Designing a nanobody against the active site of glutaredoxin

An active-site cysteine, followed in the chain by a proline and a tyrosine, was the landmark of the glutaredoxin surface that this 118-residue nanobody was modelled against. Glutaredoxins use this cysteine for thiol-disulfide exchange. Every structure and outcome described here came from computation, and none was checked in the laboratory.

Target sequence: MVKVNMYCTAVCPYCQMAEALLRQKGVQEIVKIRVDLEPALRAEMVRRTGRRTVPQIFIGDTHVGGYDELAALNRSGKLEALLAGGG

Starting nanobody sequence: EVQLVESGGGLVQPGGSLRLSCTASGMSSSFYALGWYRQAPGNQRELAATIINYGNLIYADSVKGRFTISRDKNTVYLQMNSLKPEDTAVYYCHLEQFLGGGYSEEYWGQGTQVTVSS

A model of the two together, with the target as the first chain:
């Protein structure tokens, strides 16, 4: 199972929905990067993605995007392969 | 354009009270959260209190019973009672709004200093 990182805030509803979907797919550890607690982490997210919005989800080195992109991967059947390292 | 302007900070003795206000111009009627974070010197920011637009109020455990958050239109207030030296911090107004597509975005005020000292 590849590493999952998610840039998020404390109360972000789409971050919570993304976490729930990932856990439903068997992801046990999600590294949450709290951009609301440190401005440097927000700057890192913007540098890495070009975006100021949350969530920003990475599965391994693959930038998935936010909740709608994650849900689309799930509906197409591609999310499981990405989580298994198939990229 | 969203702008958040805070006021009401200052110096107060332990046990005293302060009332912070923040006016959010350009705020969407469908905002998600409007409230307050704080940051003491040398520490990470922390959520102090926030209003979720769908009705919930959220308080940090460290301020429950002493702080009360409220809103009138686009102005959010933080009533801070029974202040302690550990409440000394810069208080930041914070807005989180939906942008669609399964995303949201934060906006921050400039901060207002609260100092609790005898």
């Amino acid at each position: 199972m590849v590493k999952v990182n998610m840039y998020c805030t404390a109360v972000c509803p789409y971050c919570q929905m993304a976490e729930a979907l990932l856990r439903q797919k068997g992801v046990q550890e999600i590294v949450k990067i709290r951009v609301d607690l440190e401005p440097a982490l927000r700057a890192e997210m913007v540098r890495r993605t070009g975006r100021r919005t949350v969530p920003q989800i990475f599965i391994g080195d693959t930038h998935v995007g936010g909740y709608d992109e994650l849900a689309a991967l799930n509906r197409s059947g591609k999310l499981e392969a990405l989580l298994a390292g198939g990229g | 354009e969203v702008q958040l302007v805070e006021s009401g900070g200052g110096l107060v003795q332990p046990g005293g009270s302060l009332r912070l206000s923040c006016t959010a111009s350009g705020m969407s009627s469908s905002f998600y959260a409007l409230g307050w974070y704080r940051q003491a010197p040398g520490n990470q920011r922390e959520l102090a209190a926030t209003i979720i637009n769908y009705g919930n109020l959220i308080y940090a455990d460290s301020v429950k019973g002493r702080f009360t958050i409220s809103r009138d239109k686009n102005t959010v207030y933080l009533q801070m009672n029974s202040l302690k030296p550990e409440d000394t911090a810069v208080y930041y107004c914070h807005l989180e709004q939906f942008l669609g597509g399964g995303y949201s975005e934060e906006y921050w005020g400039q901060g207002t200093q609260v100092t609790v000292s005898s």

Residues are numbered sequentially along each chain, not by an antibody scheme. In the starting model, the nanobody's Glu96 and Phe98 in CDR3, Tyr32 in CDR1 and Ile52 in CDR2 covered the stretch around target Cys12. Further along CDR3, Ser104 paired its backbone with target Val54, and Glu105 formed a salt bridge with target Arg52. Framework residues met the target from Asp36 to Glu38. Each variant was made from the reference, meaning the best design up to that point, and was compared with it. All substitutions were in the nanobody.

G102N and Y103N together lowered predicted affinity sharply. Gly102 had sat loosely beside target Tyr14, Pro55 and Tyr67, while Tyr103 had lain against target Thr53 and Gly65 and hydrogen-bonded to Arg51, Glu69 and the Gly66 backbone. The variant could not be placed reliably on the target, so the role of each asparagine remained unknown.

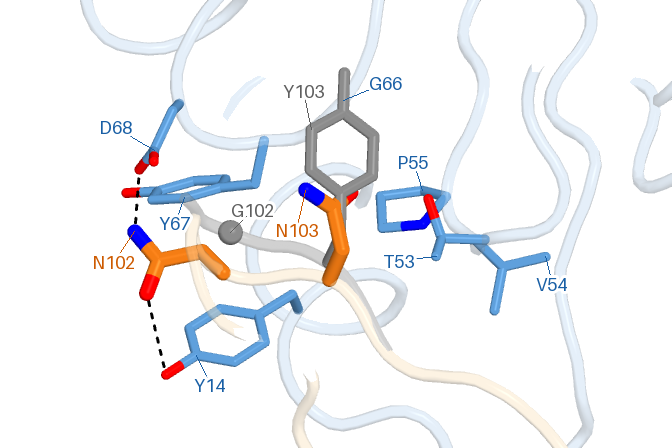
G102N and Y103N near target Tyr14, Thr53 and Gly66, with old side chains in gray, new ones in orange and target residues in blue. In every panel, a dashed line is a polar contact in that particular model; the text counts only contacts that most of the models share.

With F98K, G102V and S104D, predicted affinity was also far lower. Phe98 had rested on the rings of target Pro13 and Tyr14, a largely nonpolar patch that may suit a charged lysine poorly. No dependable complex emerged to separate that effect from the other two, and the starting design remained the reference.

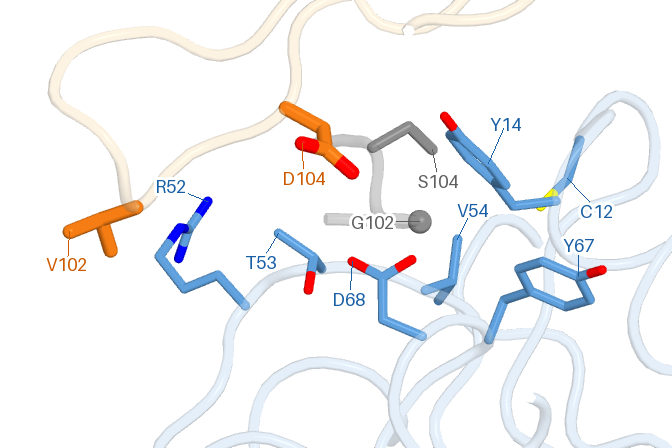
S104D and G102V with target Cys12, Tyr14, Val54 and Tyr67.

The combination of F98L, G101R and Y103G increased predicted affinity. Leu98 kept the nonpolar contact with target Pro13 and Tyr14, and Arg101 only grazed target Asp68. Gly103 gave up the tyrosine's hydrogen bonds and packing, leaving faint contact with target Tyr14, Thr53 and Val54. The contacts alone did not explain the gain, although glycine may have let the loop settle with less strain. All three substitutions were carried into the new reference.

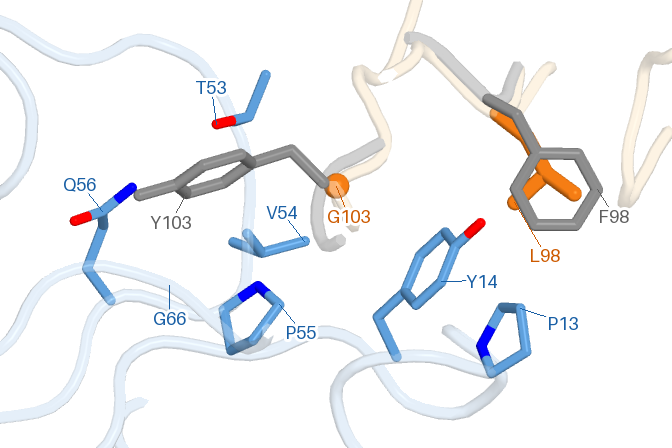
Y103G and F98L with target Pro13, Tyr14, Thr53 and Gly66.

R101H with S104Y decreased predicted affinity. His101, like the arginine, hardly reached target Asp68. Tyr104 kept the backbone hydrogen bond to target Val54 and added packing against Pro13 and Tyr14, but the nanobody's Glu96 lost its packing on target Cys12, and Leu98 came away from target Pro13. The large ring seemed to make room for itself at its neighbours' expense.

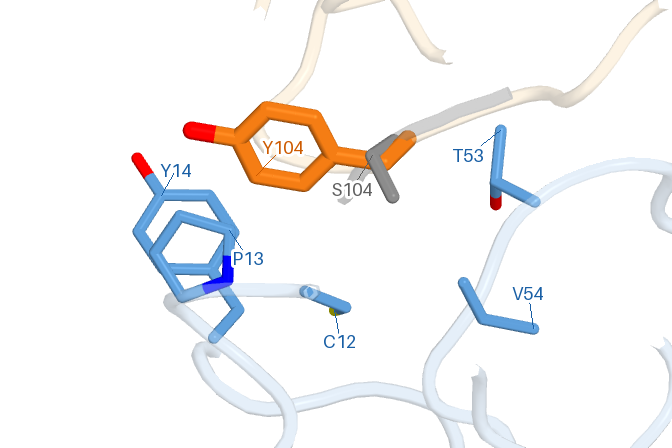
S104Y with target Cys12, Pro13, Tyr14 and Val54.

A variant carrying L98F and G102L had lower predicted affinity than the reference. Phe98 covered target Pro13 and Tyr14 as the leucine had, the Leu102 backbone hydrogen-bonded to target Thr53, and Arg101 gained a salt bridge with target Asp68. These additions did not account for a loss. One possibility was that the loop depended on the backbone freedom of glycine at 102.

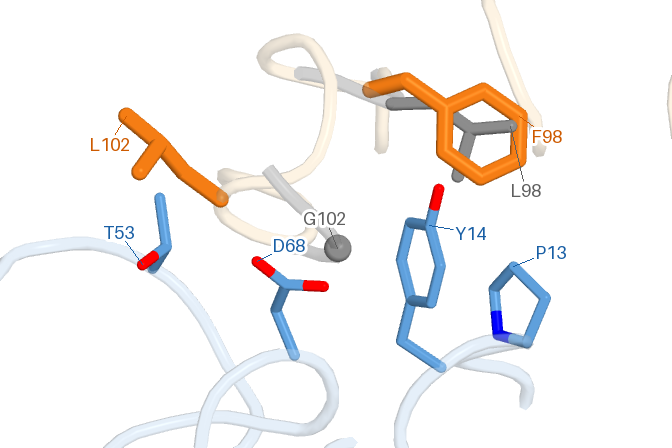
G102L and L98F with target Pro13, Tyr14, Thr53 and Asp68.

I52P and R101A left predicted affinity about the same, and neither was kept. Pro52 lost the isoleucine's contact with target Val11, while Ala101 stayed at the fringe of target Asp68. Elsewhere, Tyr32 stopped packing against target Val11 and Pro13, as did Glu96 against target Cys12. In exchange, the nanobody's Tyr54, Ile58 and Glu105 settled against target Pro13, Val11 and Thr53, respectively, which may have balanced the losses.

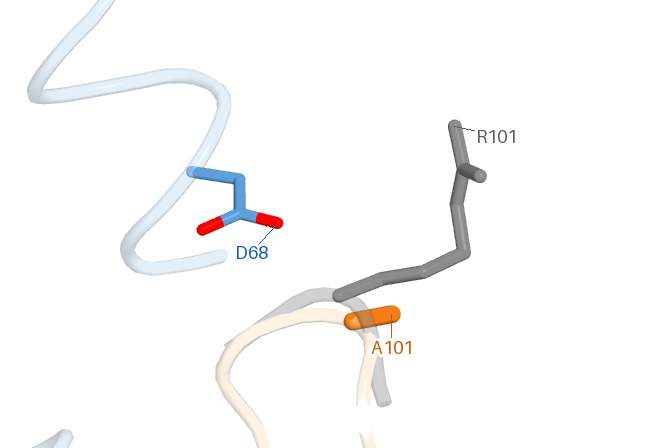
R101A beside target Asp68.

After L99G and R101I, predicted affinity was again essentially unchanged, and the reference stood. Removing the Leu99 side chain ended its packing on target Thr53, and Ile101 only brushed target Thr53 and Asp68. Neither the leucine contact nor a positive charge at 101 appeared to be essential.

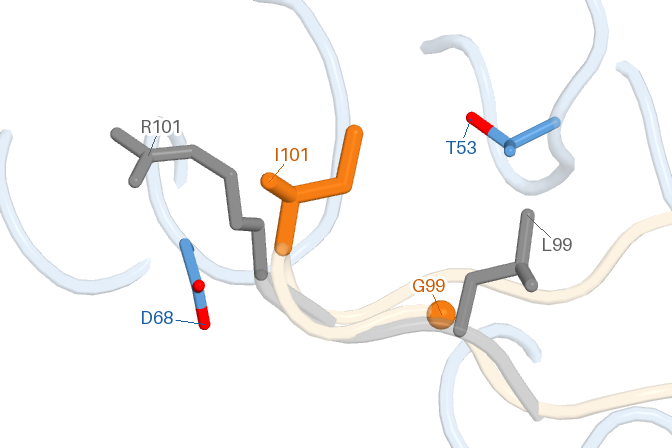
R101I and L99G with target Thr53 and Asp68.

E96W with R101K brought a large decrease in predicted affinity. Glu96 had hydrogen-bonded to target Thr9 and fitted against both Thr9 and Cys12. The variant had no well-defined binding position. Since other changes at 101 had been tolerated, the likelier cause was the tryptophan, which is much bulkier than glutamate and cannot accept a hydrogen bond in the same way.

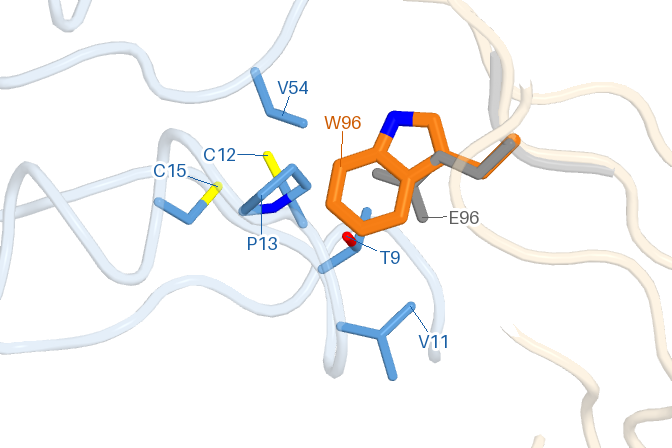
E96W laid onto the reference pose, with target Thr9, Val11, Cys12 and Pro13.

For G103T with S104K, predicted affinity fell steeply. Gly103 and Ser104 had run close along target Val54, held by the backbone hydrogen bond from 104. A branched threonine and a long, charged lysine could each have hindered that approach, but the modelled complex was too uncertain to show it.

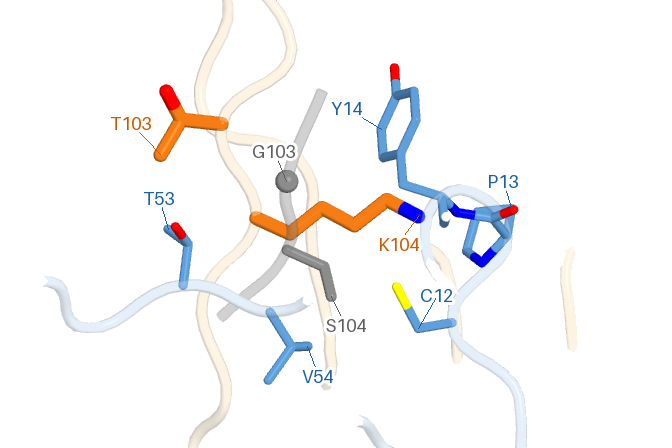
S104K and G103T superimposed on the reference pose, with target Cys12, Tyr14, Thr53 and Val54.

Y32L and E96F gave a much lower predicted affinity. In the reference, Tyr32 hydrogen-bonded to the backbone of target Val11 and leaned on Val11 and Pro13, while Glu96 bonded to target Thr9. Neither new side chain could make such bonds, and no trustworthy arrangement was found. The result resembled the earlier one with an aromatic residue at 96, although neither variant isolated that position.

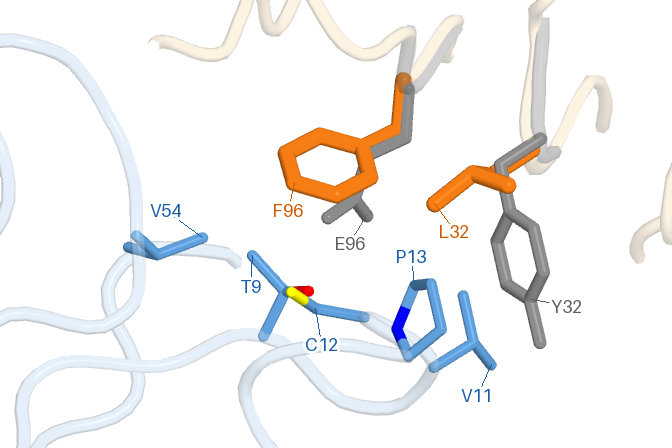
E96F and Y32L overlaid on the reference pose, with target Thr9, Val11, Cys12 and Pro13.

When I58L was combined with the reversions L98F and G103Y, predicted affinity decreased greatly. Residue 58 remained marginal to target Val11, and Phe98 covered target Pro13 and Tyr14. Tyr103 regained its packing on target Thr53, Gly65, Gly66 and Glu69, with hydrogen bonds to Glu69 and the Gly66 backbone. The richer contacts did not explain the decrease, but the result suggested that the earlier gain had come from Leu98, Gly103 or both, more than from Arg101.

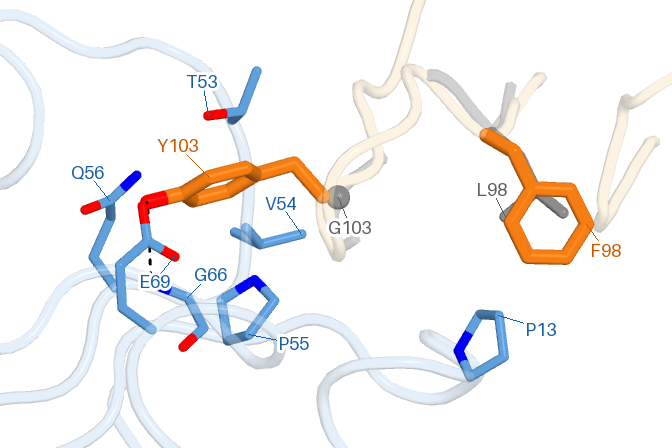
G103Y and L98F with target Pro13, Thr53, Gly66 and Glu69.

I58F with S104E also made predicted affinity far lower. Phe58 lost the isoleucine's slight contact with target Val11. Glu104 preserved the backbone bond to target Val54 and pressed against Cys12 and Pro13, while Glu96 lost its packing on target Cys12. As with tyrosine at 104, crowding was a plausible cause, here perhaps compounded by repulsion between the two glutamates.

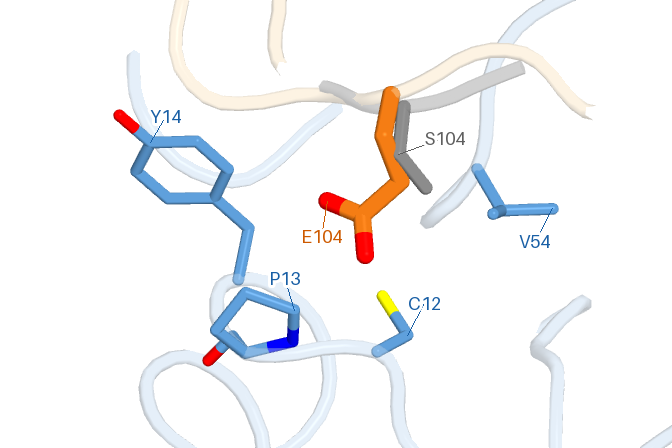
S104E with target Cys12, Pro13, Tyr14 and Val54.

Pairing G103Y with E106V lowered predicted affinity. Tyr103 recovered its original contacts, including hydrogen bonds to target Arg51, Glu69 and the Gly66 backbone. Glu106 had lain against target Thr9, Asp36 and Arg42, whereas Val106 made only a backbone hydrogen bond to Arg42, and Glu96 no longer packed against target Thr9. Tyrosine at 103 had now appeared in a poorer variant with Leu98 in place, though the valine could have been responsible.

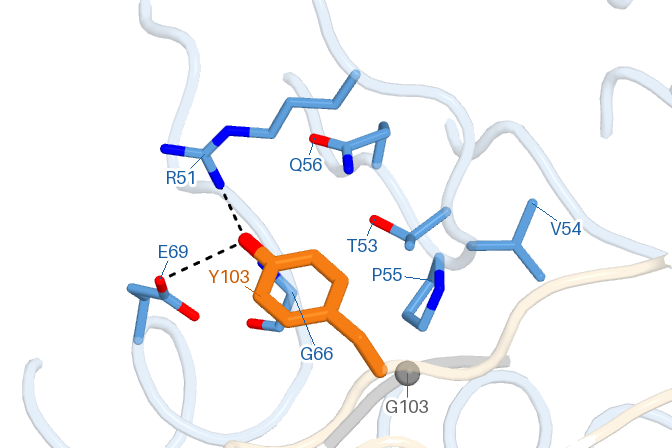
G103Y with target Arg51, Thr53, Gly66 and Glu69.

With L98F, G102R and S104G, predicted affinity was lower than that of the reference. Phe98 retained the contact with target Pro13 and Tyr14, and Gly104 still paired with target Val54, showing that this bond needed no side chain. Arg102 made a backbone hydrogen bond to target Thr53, as Leu102 had. No lost interaction explained the decrease, and because both of those variants included L98F, the effects at 98 and 102 could not be separated.

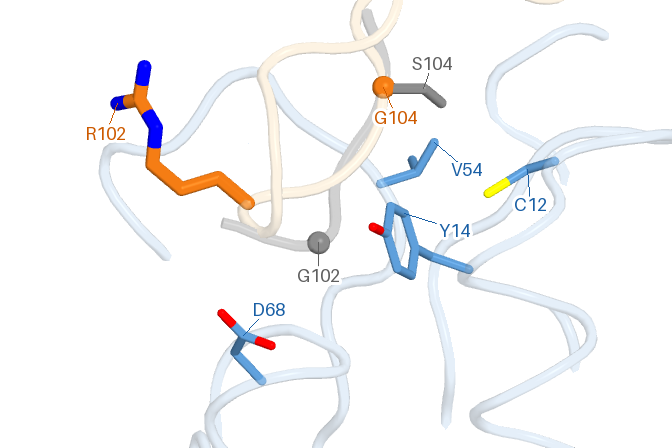
G102R and S104G with target Cys12, Tyr14, Val54 and Asp68.

Y32S together with S104A raised predicted affinity. Ser32 kept contact with target Pro13 but gave up the tyrosine's packing and hydrogen bond at target Val11. Ala104 maintained the backbone pairing with target Val54. Elsewhere, Glu96 gained a hydrogen bond to the backbone of target Cys12, and framework Arg45 added packing on target Pro39. The smaller side chains may have let the nanobody sit more snugly around the cysteine, though neither could be credited alone. This variant became the reference.

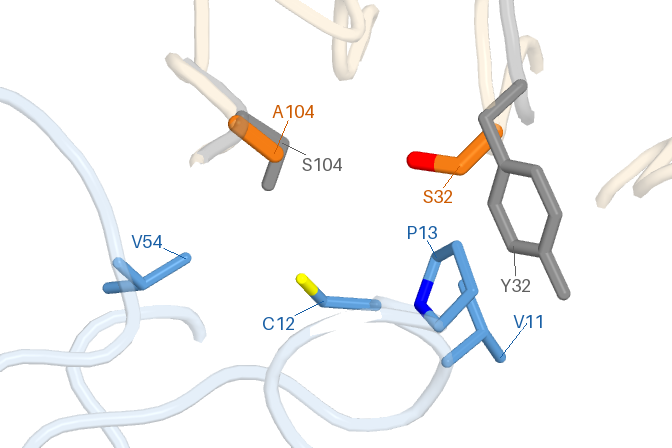
S104A and Y32S with target Val11, Cys12, Pro13 and Val54.

S32K and G102L caused a large drop in predicted affinity. Ser32 had rested on target Pro13, and Gly102 had lain lightly against target Tyr14, Tyr67 and their neighbours. The variant's position on the target could not be resolved. Leu102 had been compatible with a defined complex earlier, so a long, charged lysine beside the target proline may have added to any cost of replacing the glycine.

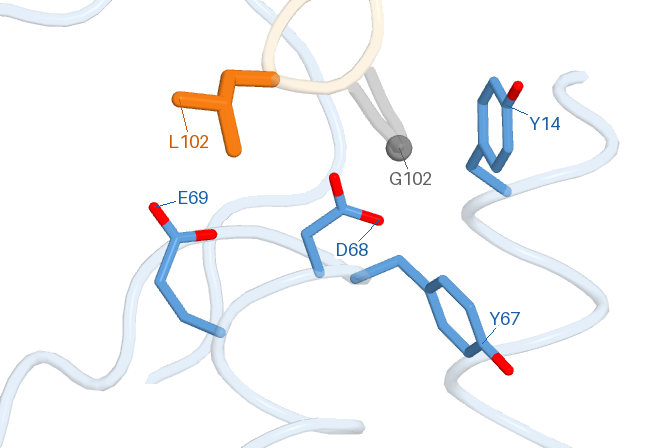
G102L placed on the reference pose, with target Tyr14, Tyr67, Asp68 and Glu69.

The best design overall carried Y32S, F98L, G101R, Y103G and S104A. Its predicted affinity was far higher than that of the starting nanobody, and its interface was modelled with confidence.

Final nanobody sequence: EVQLVESGGGLVQPGGSLRLSCTASGMSSSFSALGWYRQAPGNQRELAATIINYGNLIYADSVKGRFTISRDKNTVYLQMNSLKPEDTAVYYCHLEQLLGRGGAEEYWGQGTQVTVSS

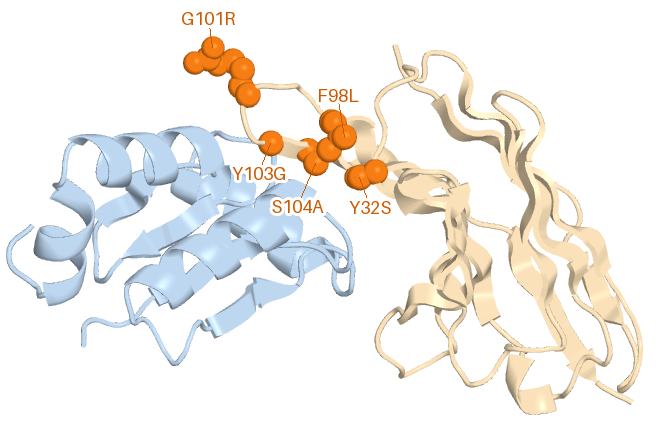
The whole final complex, with the target in pale blue, the nanobody in pale orange and the side chains that differ from the start as orange spheres.

Taken together, the predictions favored a close fit around target Cys12. At its centre was the nanobody's Glu96, a polar side chain able to accept hydrogen bonds from target Thr9 and the Cys12 backbone. Beside it, they favored a medium-sized nonpolar residue, Leu98, on target Pro13 and Tyr14, and small residues at 32 and 104, the latter holding target Val54 through its backbone. Glycines at 102 and 103 were preferred to the alternatives tried, while 52, 99 and 101 appeared more tolerant. The rest of the interface came from Glu105 pairing with target Arg52, Glu106 lying against target Thr9 and Asp36, and framework Tyr37, Gln44, Arg45 and Trp108 meeting target Asp36 to Pro39. Of these, only Glu106 was ever varied.

The predictions argued against aromatic residues at 96, large or charged residues at 104, lysine at 32 or 98, and added side chains at 102 or 103, even a tyrosine at 103 rich in hydrogen bonds. Since every variant combined substitutions, these preferences remained inferences. On this surface, compact side chains that preserved the backbone pairing and left room for Glu96 generally gave higher predicted affinity than larger ones that made extra contacts.